# Varying a minibinder against ribosomal protein bL12

The starting design is an 89-residue minibinder with three helices. Its target is the large ribosomal subunit protein bL12 from Mycoplasmatota.

Target sequence: MAKLTKQAFVEALKEMSLLEIKELVDGLKEEFGIDPSAVAVAAGPAAAAEVEEKTEFNVVLKSFGDKKIEVIKVTREVTGLGLVEAKKLVETADAVIKENAKKDEAEALKAKFEAAGAVVEIV

Starting design: SDSERRVRIAALLILLATAFYELFKRIIEERYKRGEPMTKKEFEEMLEDFEEIMSVIAQVGKKHGGLISEDRLVKFASERLKEDYKKYQ

Modelled complex:
Amino acid sequence: MAKLTKQAFVEALKEMSLLEIKELVDGLKEEFGIDPSAVAVAAGPAAAAEVEEKTEFNVVLKSFGDKKIEVIKVTREVTGLGLVEAKKLVETADAVIKENAKKDEAEALKAKFEAAGAVVEIV
Amino acid sequence: SDSERRVRIAALLILLATAFYELFKRIIEERYKRGEPMTKKEFEEMLEDFEEIMSVIAQVGKKHGGLISEDRLVKFASERLKEDYKKYQ
């Protein structure tokens, strides 16, 4: 029987689904009688080391699509700009509609512009 | 919730890391029980492999969106295994 190398194992891990990882954990427990709780207490602080998540997003208009007038209307509603200014913004490449929006606000704005036919990116 | 899911993913990968820690600990224990305790050189070589496995486990957890720290996992698991090595001399 060929012996599994560290490198082959590491590469397999990178390809495993969460279900396969769970099955691996369960298999190790059954085969070797492992009690994971013995180390889980010592490793608990590692789970508390949170990765900083992006909390603010920019909403960027990529295209006004087929319904330019509708997009201009939504732009005026969202930004408070006058007609001329809103038209100018909509015609600008990669126009920034909103800066530093919260995630839920950014998604709501994207949905609103997309309903009007625009293509929007949240960055 | 998304936050709860991310914590659960991290917990799963920490359980995997724990299982591997226990297997490595058994290597140290079995050598001691046979009257052939691991030399420092043997342990240091094993520790390098162990630390790489812990690092990859954390990276896999992060790829799946889990709230897991590579640096903390490697540090805590490695210090734990070093304590076991000292105990079984």
């Amino acid at each position: 029987m060929a012996k599994l190398t560290k490198q082959a194992f590491v590469e397999a891990l990178k390809e495993m689904s969460l279900l396969e990882i769970k099955e691996l954990v369960d298999g190790l427990k059954e085969e070797f009688g492992i009690d994971p709780s013995a180390v889980a207490v010592a490793a608990g602080p590692a789970a508390a080391a949170e990765v900083e998540e992006k909390t603010e997003f920019n909403v960027v208009l990529k295209s006004f699509g087929d319904k330019k007038i509708e997009v201009i209307k939504v732009t005026r509603e969202v930004t408070g700009l006058g007609l001329v200014e809103a038209k100018k913004l909509v015609e600008t490449a990669d126009a920034v509609i909103k800066e530093n929006a919260k995630k839920d606000e950014a998604e709501a704005l994207k949905a609103k512009f997309e309903a009007a036919g625009a293509v929007v990116e949240i960055v | 919730s998304d936050s709860e899911r991310r914590v659960r993913i991290a917990a799963l990968l920490i359980l995997l890391a724990t299982a591997f820690y226990e297997l490595f600990k058994r290597i140290i224990e079995e050598r001691y029980k046979r009257g052939e305790p691991m030399t420092k050189k043997e342990f240091e070589e094993m520790l390098e492999d162990f630390e790489e496995i812990m690092s990859v486990i954390a990276q896999v957890g992060k790829k799946h969106g889990g709230l897991i720290s590579e640096d903390r996992l490697v540090k805590f698991a490695s210090e734990r295994l070093k304590e076991d090595y000292k105990k079984y001399q």

The binder's first helix lays mostly nonpolar side chains against a hydrophobic target surface that includes F9, I21, V25, L28, I34 and P36. From the second helix, D49 and E52 form salt bridges with target K6, while V56 and V60 cover target L13 and K14. The third helix meets the target's alanine-rich stretch around A46.

Every structure and binding effect described here is predicted by computation rather than measured. Each candidate adds mutations to the parent sequence, meaning the best design so far.

## Candidate 1

H to Y at position 64 and R to Y at position 72, against the parent sequence: the predicted advantage goes to the parent. Binder H64 hydrogen-bonds to the backbone of target M16 and rests against S17 and L18, while binder R72 only grazes the target. Tyrosine may be too long to keep that hydrogen bond, but the candidate has no reliable modelled placement to confirm it.

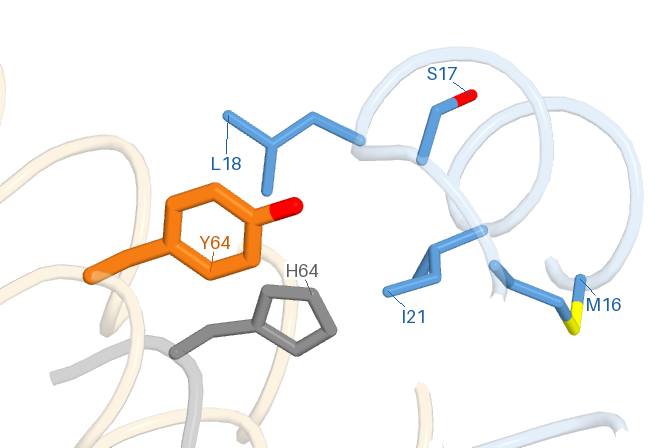
H to Y at position 64, with the old side chain gray, the new one orange, and target M16, S17, L18 and I21 blue. Each close-up shows one of several predicted models, with close polar atoms joined by dashes; only those that persist from model to model count as bonds in the text.

## Candidate 2

For binding, F to Y at position 20 with I to A at position 68 is predicted to be strongly detrimental. Binder F20 sits against target F9, and the binder's loop residue I68 brushes target A49. The new arrangement is uncertain. Burying a hydroxyl in a nonpolar site could be costly, as could removing bulk from the loop.

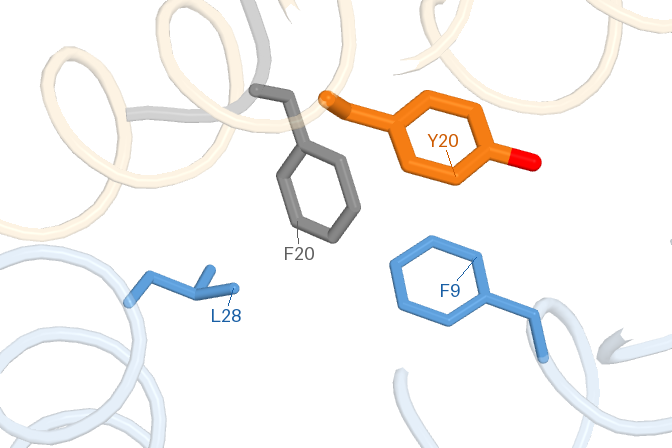
F to Y at position 20, beside target F9 and L28.

## Candidate 3

Applied to the parent sequence, T to A at position 18 and R to K at position 72 are computed to be binding-neutral. Binder A18 keeps threonine's contacts with target P36 and V39 and adds A40, while binder K72 reaches target E50. Binder A19 also trades target L28 for P36. New contacts alone do not guarantee an improvement, and neither mutation is kept.

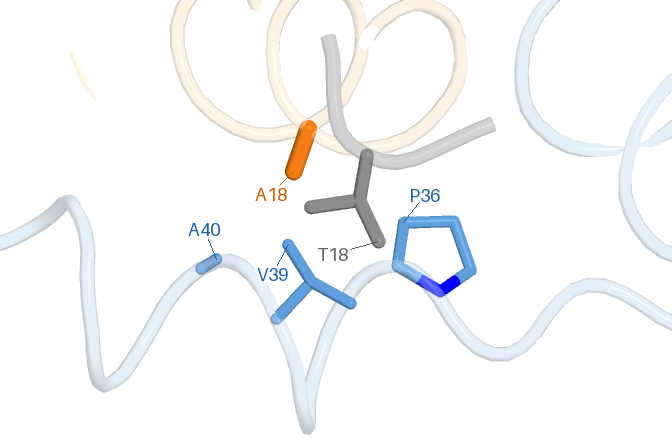
T to A at position 18, with target P36, V39 and A40.

## Candidate 4

With L to W at position 12 and R to W at position 72, the predicted strength of binding shrinks. Binder L12 nestles against target I21 and K22, whereas binder R72 is peripheral. Tryptophan's broad ring may crowd the leucine site, although the modelled complex is too uncertain to show a clash.

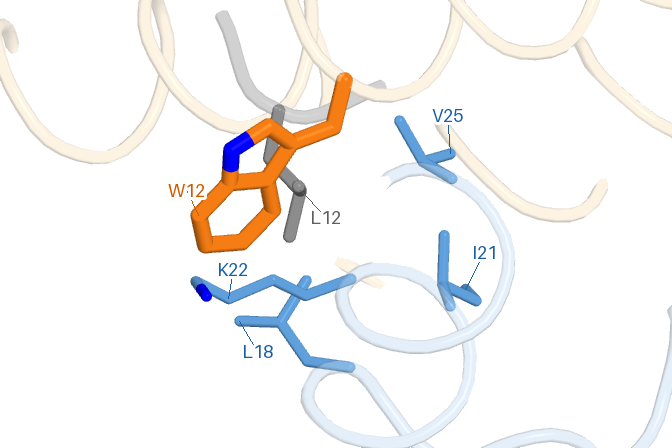
L to W at position 12, among target L18, I21, K22 and V25.

## Candidate 5

Once A to V at position 19 and E to I at position 22 are made, the binder is expected to grip about as tightly as the parent sequence. Binder V19 extends from target L28 to K29 and I34, and binder I22 extends from target I34 to A38, V39 and A42. However, the binder shifts and its V56 leaves target L13, which may offset the added packing. The parent stays.

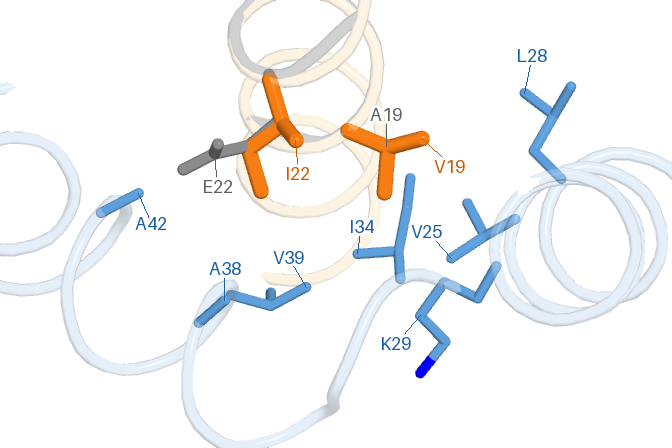
E to I at position 22 and A to V at position 19 near target L28, I34 and V39, with the old binder overlaid on the new pose.

## Candidate 6

F to W at position 20 and E to K at position 22, versus the parent sequence: weaker predicted binding. In the parent, F20 contacts target F9 and E22 contacts target I34. No dependable placement emerges for the candidate. The larger ring may fit poorly, or the reversed charge may be unfavorable.

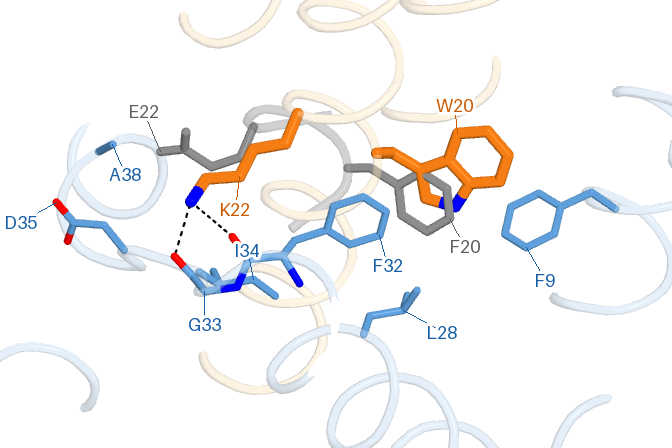
E to K at position 22 and F to W at position 20, with target F9, L28, F32 and I34.

## Candidate 7

S to D at position 69 and R to K at position 72 give a predicted tie with the parent sequence. The binder's loop position 69 exchanges a glancing contact with target A49 for one with E50, and binder K72 settles against that same glutamate. These polar swaps at the rim seem to matter little and are not carried forward.

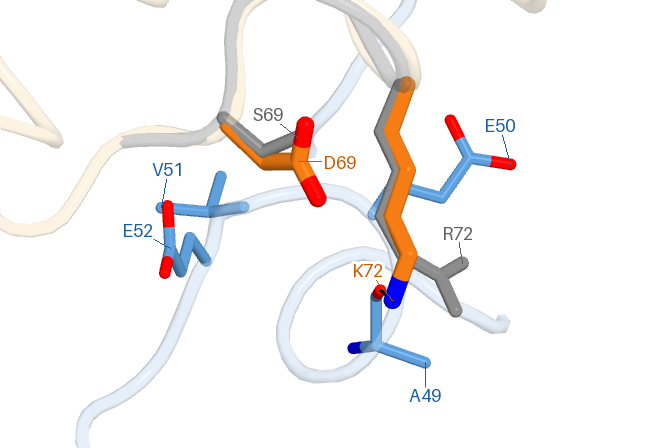
R to K at position 72 and S to D at position 69 near target A49 and E50, with the old binder overlaid on the new pose.

## Candidate 8

I to M at position 9 with A to T at position 19 is detrimental to modelled binding. Binder I9 leans on target L18, and binder A19 on target L28. The new contacts cannot be assigned reliably. Threonine would bring a hydroxyl to a greasy patch, and methionine is more flexible than isoleucine, so either could contribute.

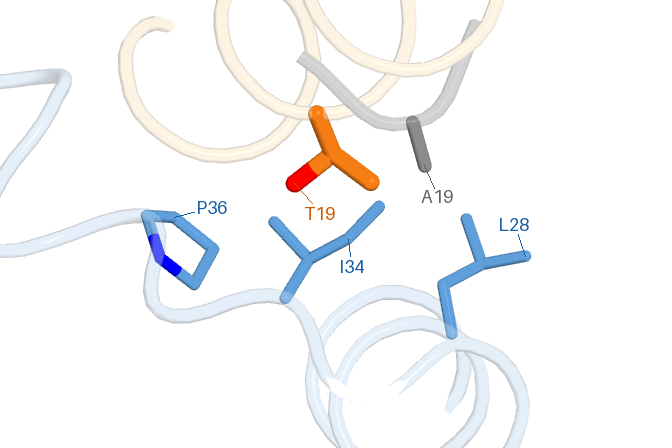
A to T at position 19, beside target L28, I34 and P36.

## Candidate 9

Applied to the parent sequence, L to E at position 15 and A to V at position 19 are predicted to favor binding. Binder L15 lies against target P36, whereas E15 lies along target V25 and forms a salt bridge with K29. Binder V19 keeps target L28 and adds K29 and I34.

Glutamate plausibly suits this spot because its carbon stem can pack while its charged tip meets the lysine. Neither mutation is tested alone, so the credit belongs to the pair. This candidate becomes the parent sequence.

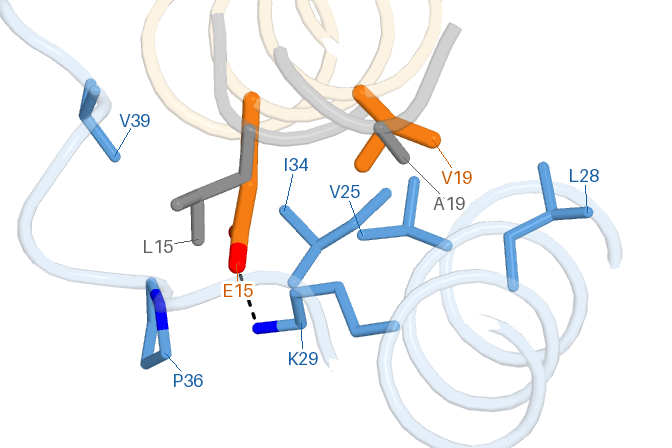
A to V at position 19 and L to E at position 15, with target V25, L28, K29, I34 and P36.

## Candidate 10

For R to D at position 26 with F to H at position 76, computed binding strength falls. Binder R26 hydrogen-bonds to the backbone of target F32, while the shorter aspartate, lacking a side-chain donor, makes no lasting contact. Binder H76 keeps target P45 and exchanges A43 for A42 and A46. The lost bond is a plausible cause, as is placing a more polar ring among alanines.

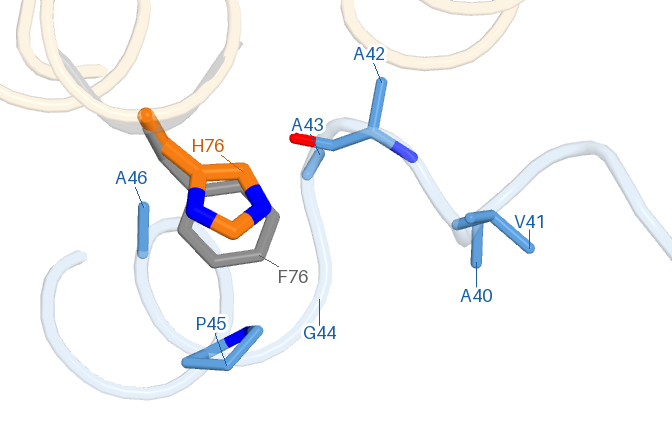
F to H at position 76, along target A42, A43, P45 and A46.

## Candidate 11

Once V to D at position 19 and F to Y at position 20 are made, the binder is expected to grip far more loosely than the parent sequence. Binder V19 and F20 together cover target F9, L28, K29 and I34. The candidate's position is unresolved, but a charge and a hydroxyl would probably both give up favorable contact with water to enter this mostly nonpolar site.

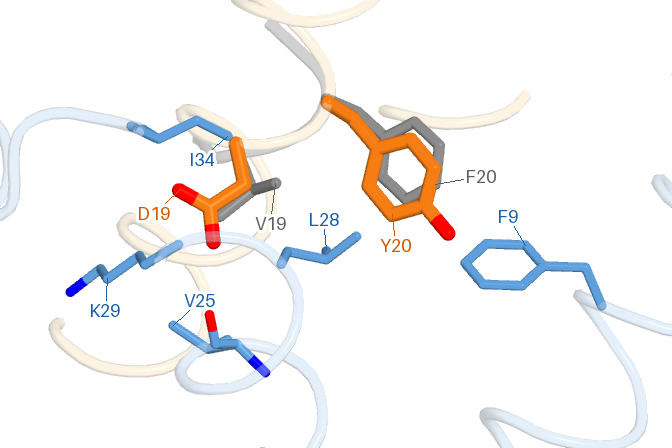
V to D at position 19 and F to Y at position 20, with target F9, L28, K29 and I34.

## Candidate 12

E to S at position 15 and K to Y at position 63, versus the parent sequence: much weaker in the prediction. Binder E15 pairs with target K29, and binder K63 hydrogen-bonds to the backbone of target K14. Serine cannot form the salt bridge, and tyrosine may miss the backbone bond. There is no trustworthy new structure, and the two effects cannot be separated.

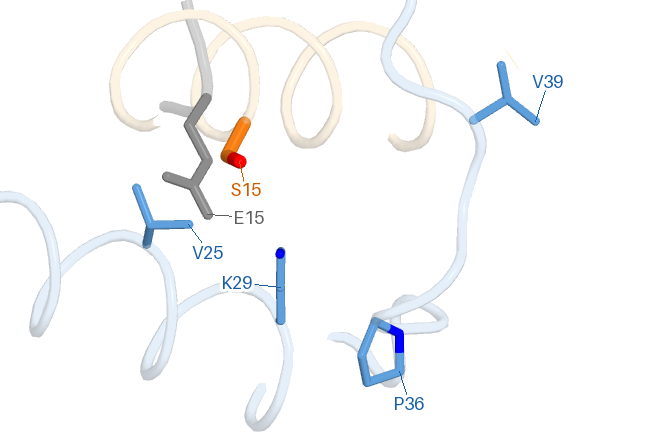
E to S at position 15, near target V25, K29, P36 and V39.

## Candidate 13

L to M at position 16 and H to D at position 64 leave a large predicted advantage with the parent sequence. Binder L16 fits among target L13, L24 and V25, and binder H64 bonds to the backbone of target M16. Where their replacements sit is unclear. Candidate 1 also loses H64 and fares worse, which suggests the histidine matters, though another mutation accompanies it each time.

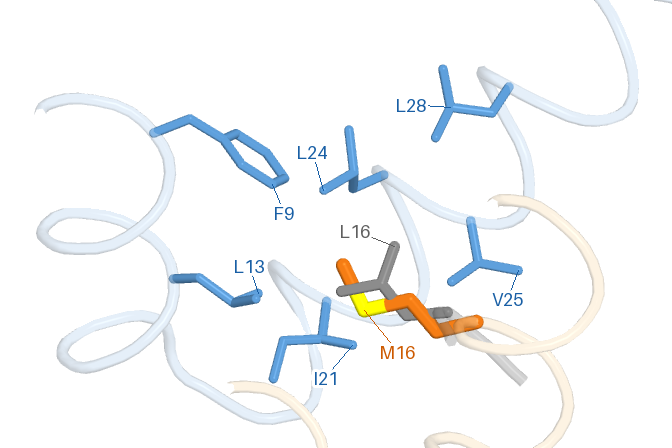
L to M at position 16, among target L13, I21, L24 and V25.

## Candidate 14

For predicted binding, L to V at position 73 with R to K at position 80 is neutral. Binder position 73 has no consistent target contact with either side chain. Binder K80 gives up arginine's contact with target V41, while the first helix gains packing against target P36 and V39, perhaps in compensation. The parent sequence is unchanged.

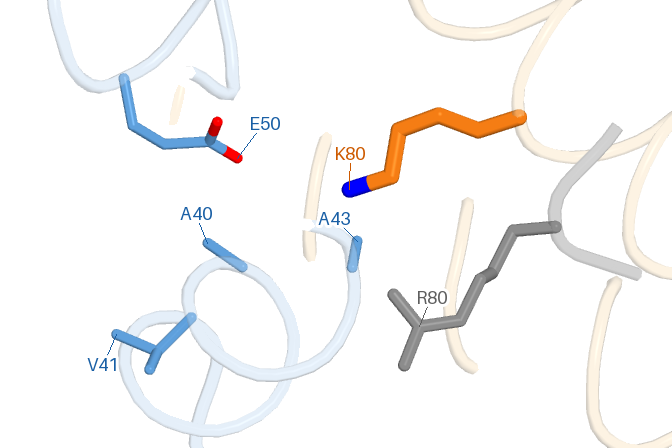
R to K at position 80, near target A40, V41 and A43.

## Candidate 15

Applied to the parent sequence, T to A at position 18 and E to I at position 22 strongly favor modelled binding. Binder T18 touches target A38 and V39, whereas A18 meets P36, V39 and A40. Binder I22 keeps target I34 and adds P36 and V39. Elsewhere, binder I14 gains target A40 and G44, although binder V19 loses target K29 and binder F76 loses target P45.

Removing a hydroxyl and a charge probably lets the helix sit more snugly on this nonpolar stretch. Each mutation appears earlier in a tie (candidates 3 and 5), so their value seems to depend on each other or on the surrounding sequence. Both are carried forward.

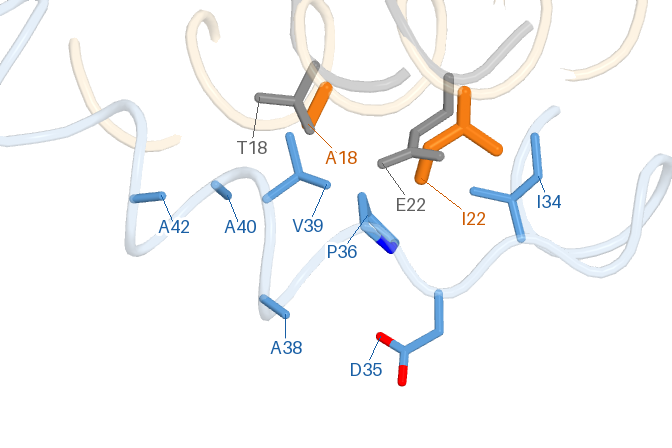
T to A at position 18 and E to I at position 22, with target I34, P36, V39 and A40.

## Candidate 16

With F to M at position 20 and A to F at position 77, predicted binding strength grows. Binder M20 keeps phenylalanine's contact with target F9 but not with L28. Binder A77 makes no stable contact, whereas F77 reaches target V39 and A43. Binder V19 regains target K29, while binder L16, A18 and I22 lose target L24, P36 and V39, respectively. The new ring may outweigh those losses, though methionine's flexibility could also help. Both mutations are kept.

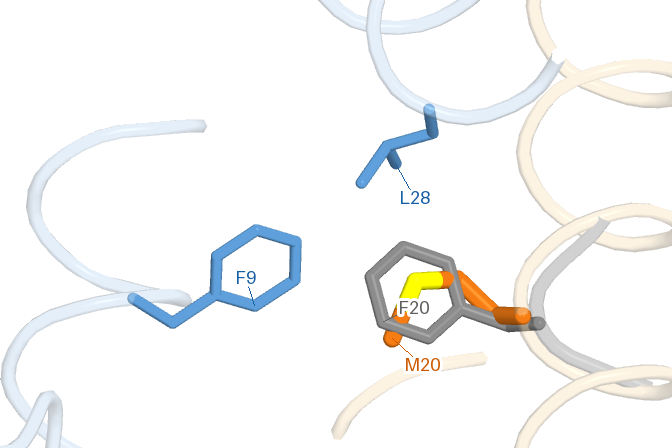
F to M at position 20, beside target F9 and L28.

## The final design

Candidate 16 is the best overall, with a confidently modelled interface and far better predicted binding than the starting design. It carries E15, A18, V19, M20, I22 and F77.

Final sequence: SDSERRVRIAALLIELAAVMYILFKRIIEERYKRGEPMTKKEFEEMLEDFEEIMSVIAQVGKKHGGLISEDRLVKFFSERLKEDYKKYQ

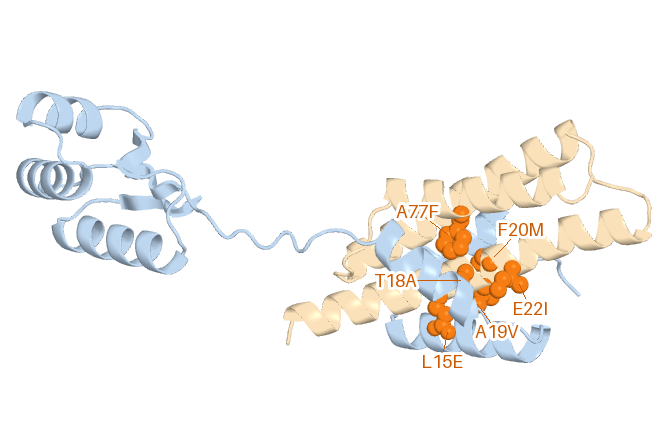
The final complex, with the target pale blue, the binder pale orange, and side chains that differ from the start as orange spheres.

## What this target wants from a binder

The predictions favor a hydrophobic face on the first helix. Binder I9, L12, L13 and L16 cover the region of target L18, I21 and V25, and binder M20 meets target F9. A small A18 with branched V19 and I22 suits the target surface from L28 to A40. On the third helix, aromatic F76 and F77 cover target V39 and nearby alanines.

The favored designs surround this core with polar partners. Binder E15 pairs with target K29, and binder D49 and E52 with target K6, while binder R26, K63 and H64 hydrogen-bond to the target's backbone. Binder positions 69, 72, 73 and 80 appear to tolerate mild swaps.

The predictions disfavor candidates with polar residues at position 19, larger aromatics at 12 or 20, or replacements for E15, R26, K63 or H64. Because the mutations come in pairs, each of these single-position preferences remains an inference.